Scientist: The target is a copper tolerance protein from Castellaniella, possibly just one domain. Our binder is an antibody Fv, numbered sequentially along each chain.

Target: MPAHAPAHTPAHAQEHAQPERVIEIAMDDAMRFHPDRIPVRPGETVRLRLHNAGRLSHEFVLGKLDEILAHAQEMRAHPGMPAHHEANALTLEPGRSGELVWTFGQPGTLDFACTIPGHYEAGMRGQFLIE

Starting binder: VH: EVQLQESGPSLVKPSQTLSLTCSVTGDSMSVFFLSWIRKFPGNKLEYMGYITTDGKKKYHPSLKSRISITRDTSKNQYYLQLNSVTTEDTATYYCASLFLDVWGAGTTVTVSS VL: DIVLTQSPATLSVTPGDSVSLSCRASQSVYFYLHWYQQKSHESPRLLIKYADELESGIPSRFSGSGSGTDFTLSINSVETEDFGMYFCQQSFYFPFTFGGGTKLEIK

Structure prediction before any mutation:
């Protein structure tokens, strides 16, 4: 879970802010996000537009590190999990795009990563810098 | 299935460059990240670095000034260069997949005058 | 760098004994901890990945457990082919690191 600032607060977070900024993030088979360090402001709501430019499936999981790694462990336990869109996560097949709307909380950092086995180890991760 | 085989000199003089080749055979259609690992006398293992399919590299910080890992995709070969070697670089050198589930047979390199 | 400390350095056992090998990380590596066997004159062989997942083709007498900083490799009823070196390796923080090894030898 994001520490005390989940953007997926039911109705309240989504209703409070319409996305005013679109951030585009590409994922590729070099196990990278482009960009992988993204400044945002506290309280800002953004539309994250993700695109898988590779030939492998990739995932975008957003949260505190412990939450991302809990997601990774769940993926290992349930290979081929059917959910392609969660409040904080998207799994994208080759060439596909998807969106997440997120409201950032207090100053600090918020991590994102691909938790598909091997992709995280190869460095497929990044950070939002809430400043 | 993927097989890996290291090749190169078994003896290198101090201050020279150690150059090794890893040849990949078998199923080469998957994404394949290649790692170099070495084992010193006394059974100490060191992860030296890796290269991705598009040529991006990550090197152990202690080796960063001396190491180069490269790839020739047309030959299915990966290369390790280690500059300015000393006797402390004497080791068995392995190439392996990123997850270290596939290893080459290893090649022993002695650095000696 | 994350230091992995393996203990004991040497285990002397009789075939049929059950043993546990310890790996302790200097900071949490979550479940990104893997176990390898290396026999004399051979390459390392992956046994356990992600703390507790048995690699395909590895006998079921091997198992792994732990998370965070404390990990265990267990061998239930050691067989003669099991003697050799055992290494843990973390893949959470670069540079990836190995433990110093445990030698499993015949008593």
């Amino acid at each position: 879970m994001p520490a005390h600032a989940p953007a997926h607060t039911p109705a309240h977070a989504q209703e409070h802010a319409q996305p005013e900024r679109v951030i585009e993030i590409a994922m590729d088979d070099a196990m990278r996000f482009h960009p992988d360090r993204i400044p945002v402001r506290p309280g800002e709501t953004v539309r994250l537009r993700l695109h898988n430019a590779g030939r492998l499936s990739h995932e975008f999981v957003l949260g505190k590190l412990d939450e991302i790694l809990a997601h990774a462990q769940e993926m290992r336990a349930h290979p081929g999990m059917p959910a392609h869109h969660e409040a904080n996560a998207l799994t994208l097949e080759p060439g596909r795009s998807g969106e997440l709307v997120w409201t950032f909380g207090q100053p600090g950092t918020l991590d994102f990563a691909c938790t598909i086995p091997g992709h995280y180890e190869a460095g497929m991760r990044g950070q939002f810098l809430i400043e | 299935e993927v097989q890996l085989q290291e090749s190169g000199p078994s003896l290198v003089k101090p201050s020279q460059t150690l150059s090794l080749t890893c040849s990949v055979t078998g199923d080469s259609m998957s994404v394949f990240f290649l790692s170099w690992i070495r084992k010193f006398p006394g059974n100490k293992l060191e992860y030296m670095g890796y290269i991705t399919t598009d040529g991006k590299k990550k090197y152990h910080p202690s080796l960063k000034s001396r190491i180069s890992i490269t790839r020739d995709t047309s030959k299915n070969q990966y290369y390790l260069q280690l500059n300015s070697v000393t006797t402390e670089d004497t080791a068995t050198y392995y190439c392996a997949s990123l997850f270290l589930d596939v290893w080459g047979a290893g090649t022993t390199v002695t650095v000696s005058s | 760098d994350i230091v992995l400390t393996q203990s004991p350095a040497t285990l002397s056992v009789t075939p049929g004994d059950s043993v546990s090998l310890s790996c302790r990380a200097s900071q949490s590596v979550y479940f990104y901890l893997h176990w390898y066997q290396q026999k004399s004159h051979e390459s390392p062989r992956l046994l356990i990945k992600y703390a507790d997942e048995l690699e395909s083709g590895i006998p079921s007498r091997f198992s792994g457990s732990g998370s965070g900083t404390d990990f265990t490799l267990s061998i239930n009823s050691v067989e003669t082919e099991d003697f050799g070196m055992y290494f843990c390796q973390q893949s959470f923080y670069f540079p990836f690191t190995f433990g110093g090894g445990t030698k499993l030898e015949i008593k």

What is the site like?

Colleague: On the target, the light chain meets Leu69, Arg76, Tyr120 and Glu121, while the heavy chain faces Asp28 to Arg32 and Ala122. All structures and binding changes here are a model's predictions for each variant, not measurements.

Scientist: How does a design with heavy-chain F33D and K56R plus light-chain D52S fare?

Colleague: It underperforms the start in silico by a wide margin. Heavy-chain Phe33 loses the ring that rests on target Ala30, Met31 and Ala122, position 56 stays positive beside target Arg32, and light-chain 52 can no longer form a salt bridge to target Arg76. No reliable pose emerges to separate these effects.

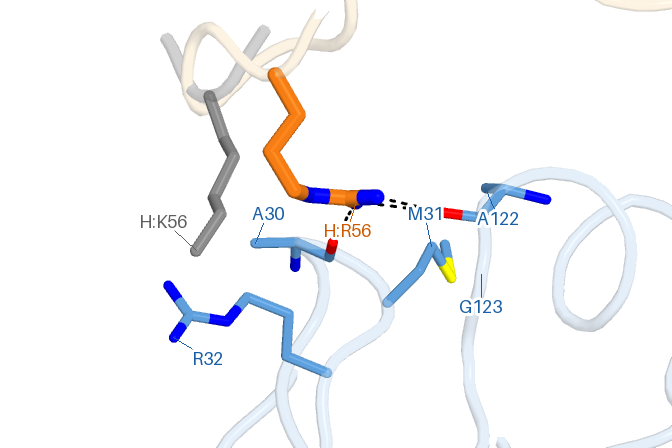
Heavy-chain K56R near target Ala30 and Arg32, with the old side chain gray, the new one orange and target residues blue. These views use one predicted model apiece and draw its polar contacts as dashes; a bond that most other predictions lack is treated as absent in the text.

Scientist: What about light-chain F31Q?

Colleague: That badly underperforms in silico. The phenylalanine lies against target Leu69, Ala72, Gln73 and Arg76. The new pose is uncertain, but polar glutamine probably cannot replace that broad hydrophobic face.

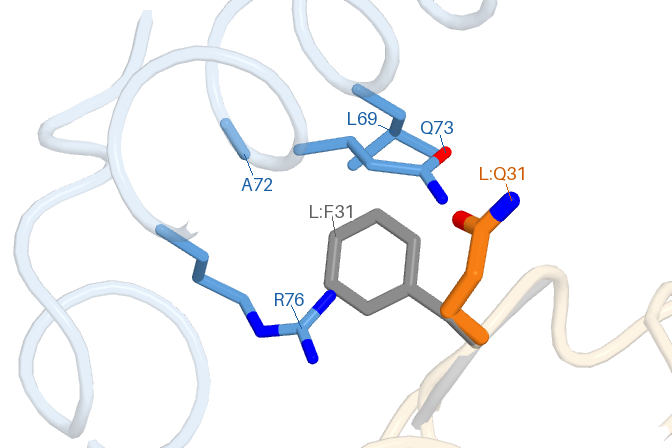
Light-chain F31Q, overlaid on the earlier pose, with target Leu69, Ala72, Gln73 and Arg76.

Scientist: And light-chain Y50N?

Colleague: It underperforms in silico. The tyrosine contacts target Arg76 and Pro117 and hydrogen-bonds to Glu121 and the Gly118 backbone. Asparagine is likely too short to span them, though its placement is unresolved.

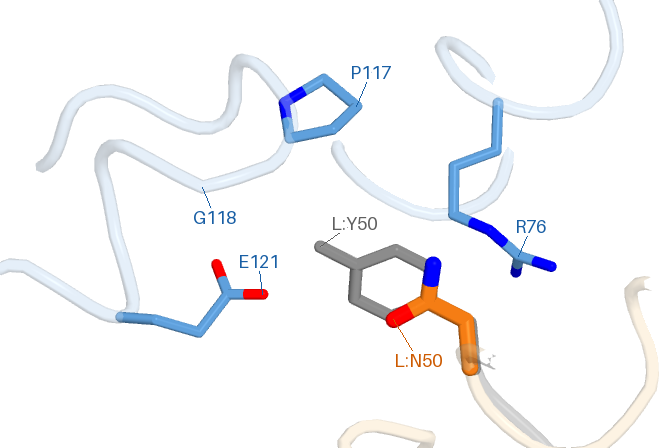
Light-chain Y50N, overlaid on the earlier pose, with target Arg76, Gly118 and Glu121.

Scientist: What does light-chain F92W do?

Colleague: In silico, it underperforms heavily. The phenylalanine nestles against target Leu65, Leu69 and Tyr120, with its backbone hydrogen-bonded to Arg125. Tryptophan may be too bulky, but there is no dependable pose to check.

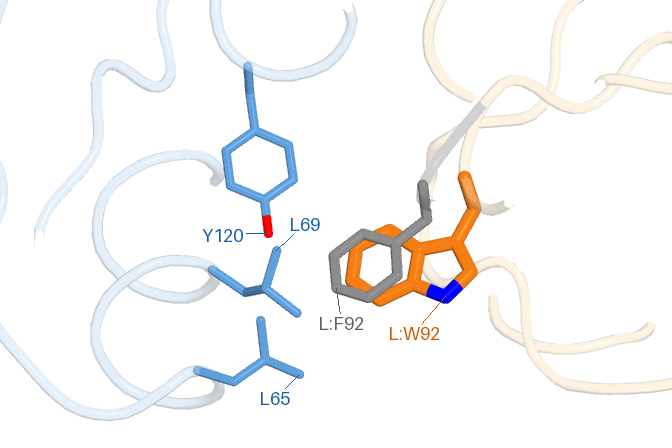
Light-chain F92W with target Leu65, Leu69 and Tyr120.

Scientist: How about heavy-chain Y50I and D54E with light-chain Y30L?

Colleague: The combination underperforms in silico and yields no trustworthy pose. Removing the tyrosines presumably costs their hydrogen bonds, from heavy-chain 50 to the target's Ala122 backbone and from light-chain 30 to target Asp66. Heavy-chain 54 also stays negative near target Asp28.

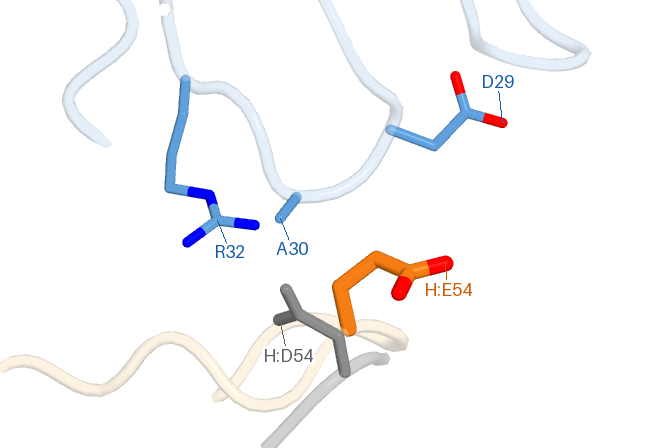
Heavy-chain D54E with target Asp29, Ala30 and Arg32.

Scientist: And heavy-chain L100E, in CDR-H3?

Colleague: This design outperforms the start in silico and becomes the running best. Neither side chain steadily touches the target, so the effect is probably indirect. Heavy-chain Phe32 takes over target Met31 from Phe33, and heavy-chain Phe99 gains target Glu121, although the hydrogen bond to target Ala122 goes.

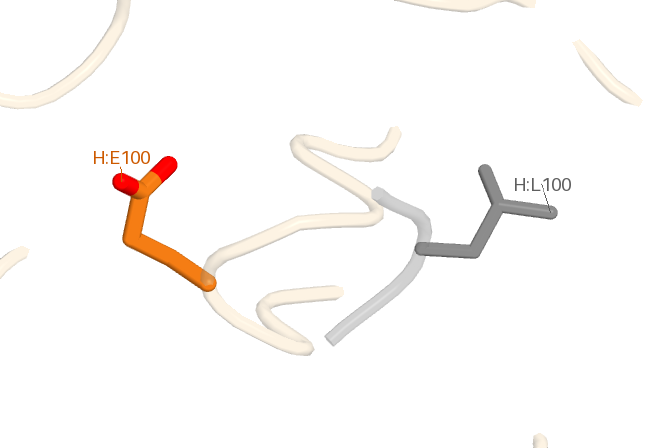
Heavy-chain L100E, with the old binder overlaid on the new pose and no target residue close enough to draw.

Scientist: What happens on adding heavy-chain F33L and light-chain Y32F?

Colleague: The pair outperforms the running best in silico, and both are carried forward. The leucine only grazes target Ala122, where the old ring packed, while heavy-chain Tyr50 regains its hydrogen bond there. Light-chain Phe32 keeps target Leu69, Tyr120 and Glu121, so the hydroxyl looks dispensable. Neither edit can be credited alone.

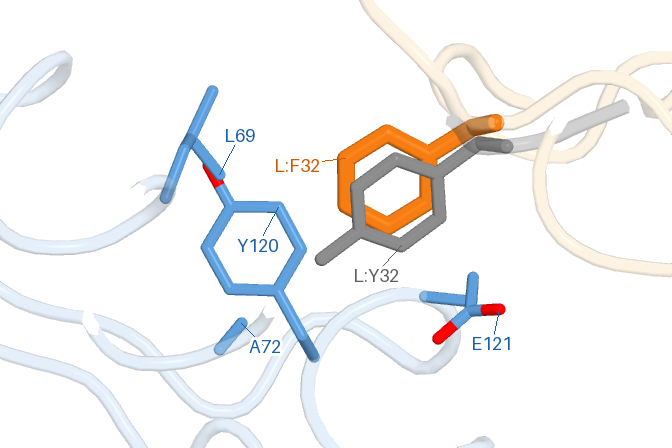
Light-chain Y32F with target Leu69, Tyr120 and Glu121.

Scientist: What about heavy-chain K57T with light-chain Y30H and E53I?

Colleague: Together they outperform in silico, giving a new running best. Heavy-chain 57 has no stable contact either way. Light-chain His30 keeps target Leu69 but leaves Leu65, and light-chain Ile53 trades a salt bridge to target Arg76 for packing against it. Arginine's hydrocarbon stem can suit a nonpolar neighbor, though the contributions are inseparable.

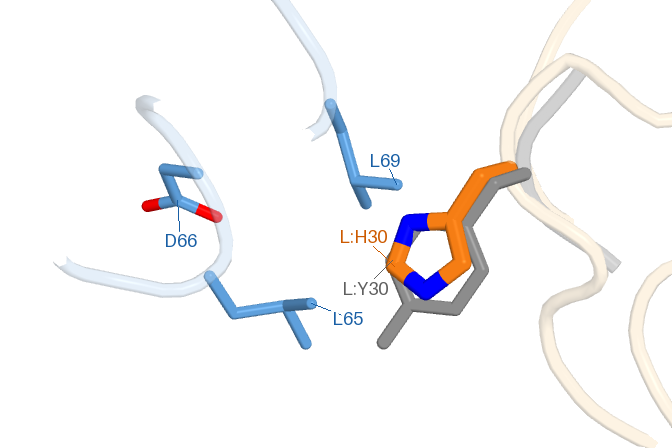
Light-chain Y30H with target Leu65, Asp66 and Leu69.

Scientist: Then light-chain H30L?

Colleague: It underperforms the running best in silico, and by a lot. Histidine rests on target Leu69, which leucine hardly reaches, and heavy-chain Tyr50 loses target Ala122. A flat ring seems to fit better here.

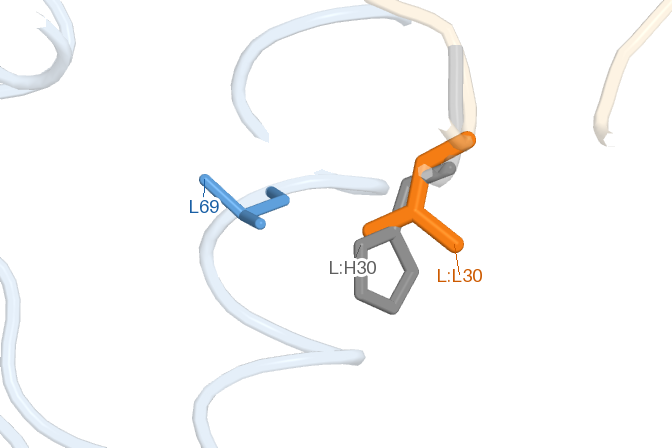
Light-chain H30L with target Leu69.

Scientist: How do heavy-chain L33D and light-chain S91A do?

Colleague: They underperform sharply in silico. Heavy-chain 33 goes from skimming target Gly118 and Ala122 to skimming Met31, and neighboring Phe32 loses target Gly118 and His119. Light-chain Ala91 retains little of the serine's contact with target Glu121. Charge in a nonpolar patch or the missing hydroxyl could be responsible.

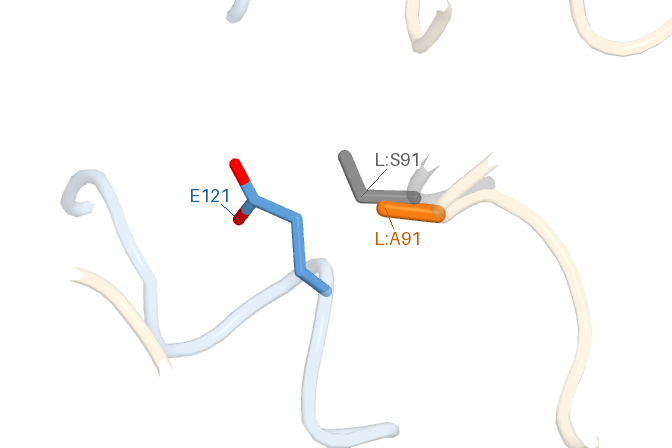
Light-chain S91A with target Glu121.

Scientist: And light-chain F32L?

Colleague: That design underperforms in silico. Leucine keeps target Tyr120 and Glu121 but loses Leu69, suggesting that a ring bridges the two helices better. A new salt bridge from heavy-chain Asp54 to target Arg32 does not make up the difference.

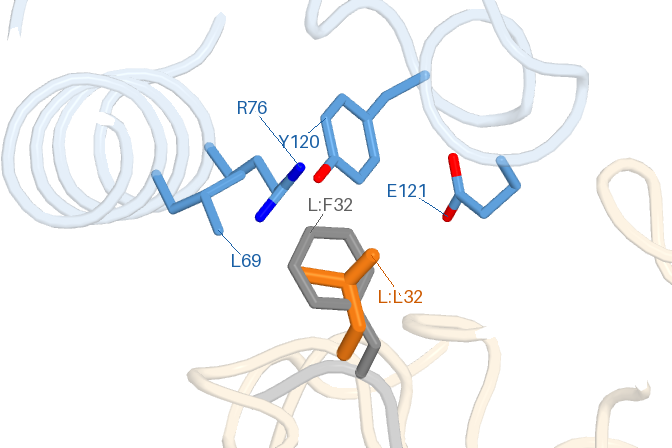
Light-chain F32L with target Leu69, Tyr120 and Glu121.

Scientist: What about light-chain F32Y with F96D?

Colleague: In silico, it underperforms by a large margin. The tyrosine loses target Leu69, and the aspartate gives up the phenylalanine's contact with target Glu121. Repulsion between the acids is plausible, but that edit is not isolated.

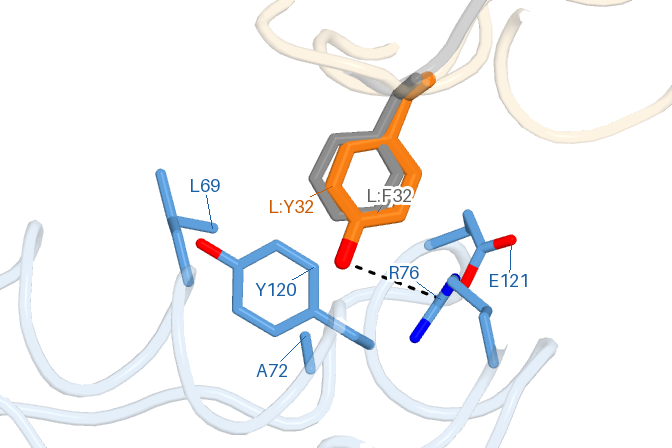
Light-chain F32Y with target Leu69, Tyr120 and Glu121.

Scientist: And heavy-chain T52V with T53I?

Colleague: It roughly matches the running best in silico and is not kept. Valine and isoleucine touch target Ala30 and Asp29 respectively, as the threonines do, so these hydroxyls seem to matter little. Heavy-chain Asp54 loses both a hydrogen bond and an unfavorable charge pairing with target Asp29, which may cancel out.

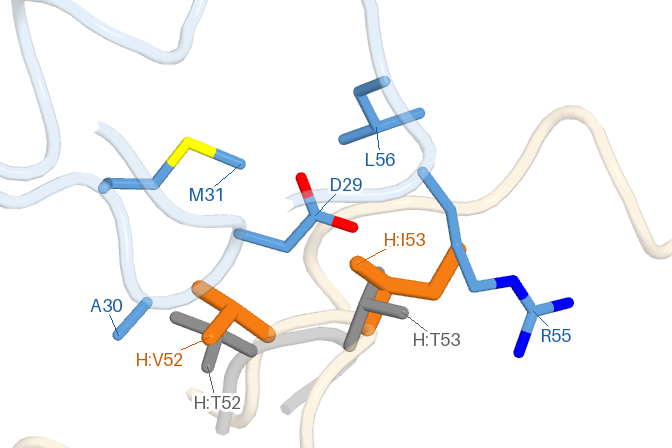
Heavy-chain T52V and T53I with target Asp29 and Ala30.

Scientist: How about heavy-chain L33P and K56R with light-chain F92G?

Colleague: That set greatly underperforms in silico. Proline loses the leucine's faint contacts, and heavy-chain 56 moves from target Ala30 to the like-charged Arg32. Glycine abandons the phenylalanine's packing on target Leu69 and Tyr120 and the backbone hydrogen bond to Arg125. Any of these could contribute.

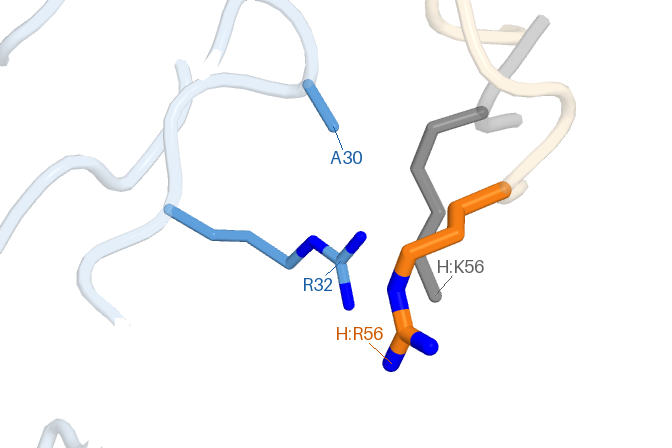
Heavy-chain K56R with target Ala30 and Arg32.

Scientist: What does heavy-chain Y50R do?

Colleague: It underperforms in silico. Arginine keeps the hydrogen bond to the target's Ala122 backbone but not the tyrosine's packing there, and heavy-chain Thr52 leaves target Ala30. The ring apparently matters beyond the bond.

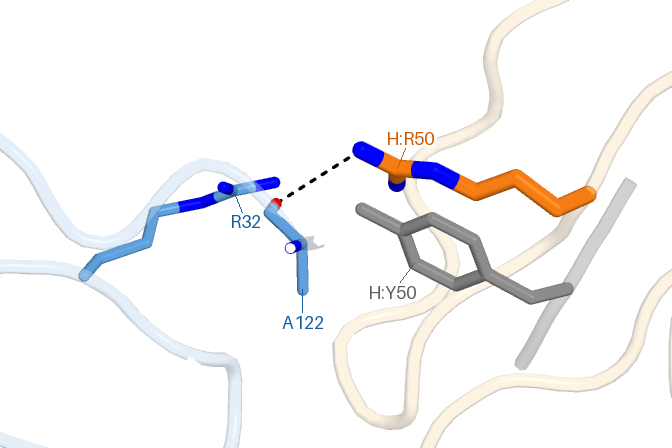
Heavy-chain Y50R with target Arg32 and Ala122.

Scientist: And heavy-chain T53R with light-chain F32Y?

Colleague: This pairing underperforms in silico. Arginine keeps target Asp29 and adds Leu56, while tyrosine keeps the phenylalanine's partners and adds target Arg76. The contacts do not explain the decline.

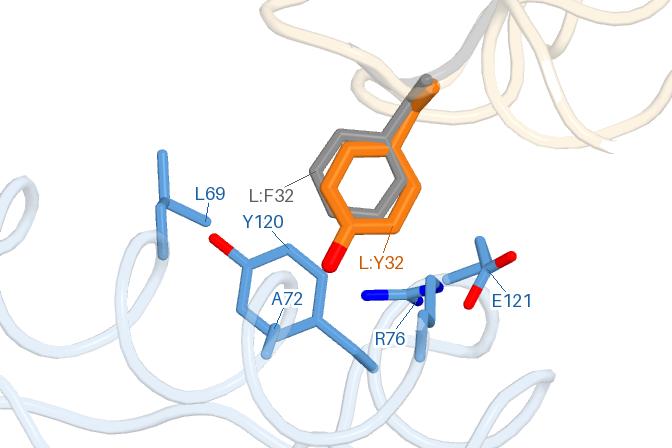
Light-chain F32Y with target Leu69, Arg76, Tyr120 and Glu121.

Scientist: What about heavy-chain L33I?

Colleague: It underperforms severely in silico. Where leucine just brushes target Gly118 and Ala122, isoleucine presses on Met31 and Gly118. Meanwhile, light-chain Phe31 loses target Ala72, and light-chain Phe92 loses its hydrogen bond to target Arg125. Branching near the backbone may shift the whole fit.

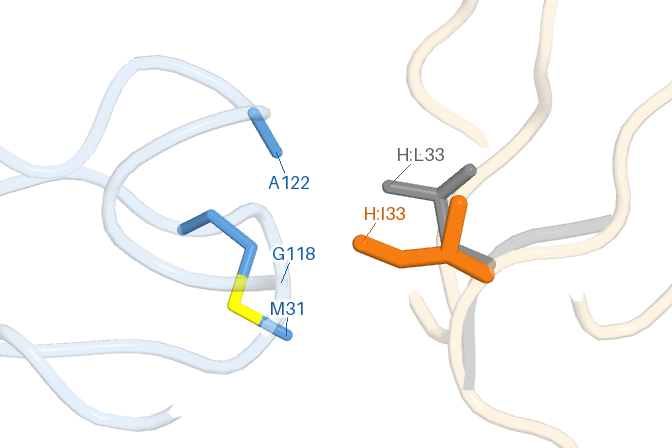
Heavy-chain L33I with target Met31, Gly118 and Ala122.

Scientist: Which design is best overall?

Colleague: The one with heavy-chain F33L, K57T and L100E and light-chain Y30H, Y32F and E53I. It far outperforms the start in silico, with a confidently predicted interface.

Final binder: VH: EVQLQESGPSLVKPSQTLSLTCSVTGDSMSVFLLSWIRKFPGNKLEYMGYITTDGKTKYHPSLKSRISITRDTSKNQYYLQLNSVTTEDTATYYCASLFEDVWGAGTTVTVSS VL: DIVLTQSPATLSVTPGDSVSLSCRASQSVHFFLHWYQQKSHESPRLLIKYADILESGIPSRFSGSGSGTDFTLSINSVETEDFGMYFCQQSFYFPFTFGGGTKLEIK

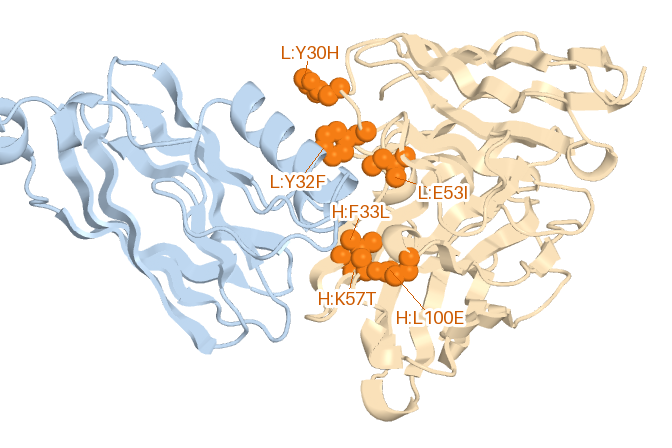
The final complex, with the target pale blue, the binder pale orange and side chains that differ from the start as orange spheres.

Scientist: So what does this target want from a binder?

Colleague: The predictions favor light-chain rings around target Leu69 and Tyr120: histidine at 30 and phenylalanine at 31, 32 and 92. Light-chain Tyr50 spans target Arg76 and Glu121, and light-chain 53 need not be acidic. On the heavy chain, they favor Tyr50 against target Ala122, leucine at 33 and glutamate at 100, while 52 and 53 tolerate branched nonpolar side chains.

They disfavor swapping those rings for non-aromatic side chains, enlarging light-chain 92 to tryptophan, or putting isoleucine at heavy-chain 33. With evidence only from combined edits, they also argue against aspartate at heavy-chain 33 or light-chain 96, and arginine at heavy-chain 56, beside target Arg32.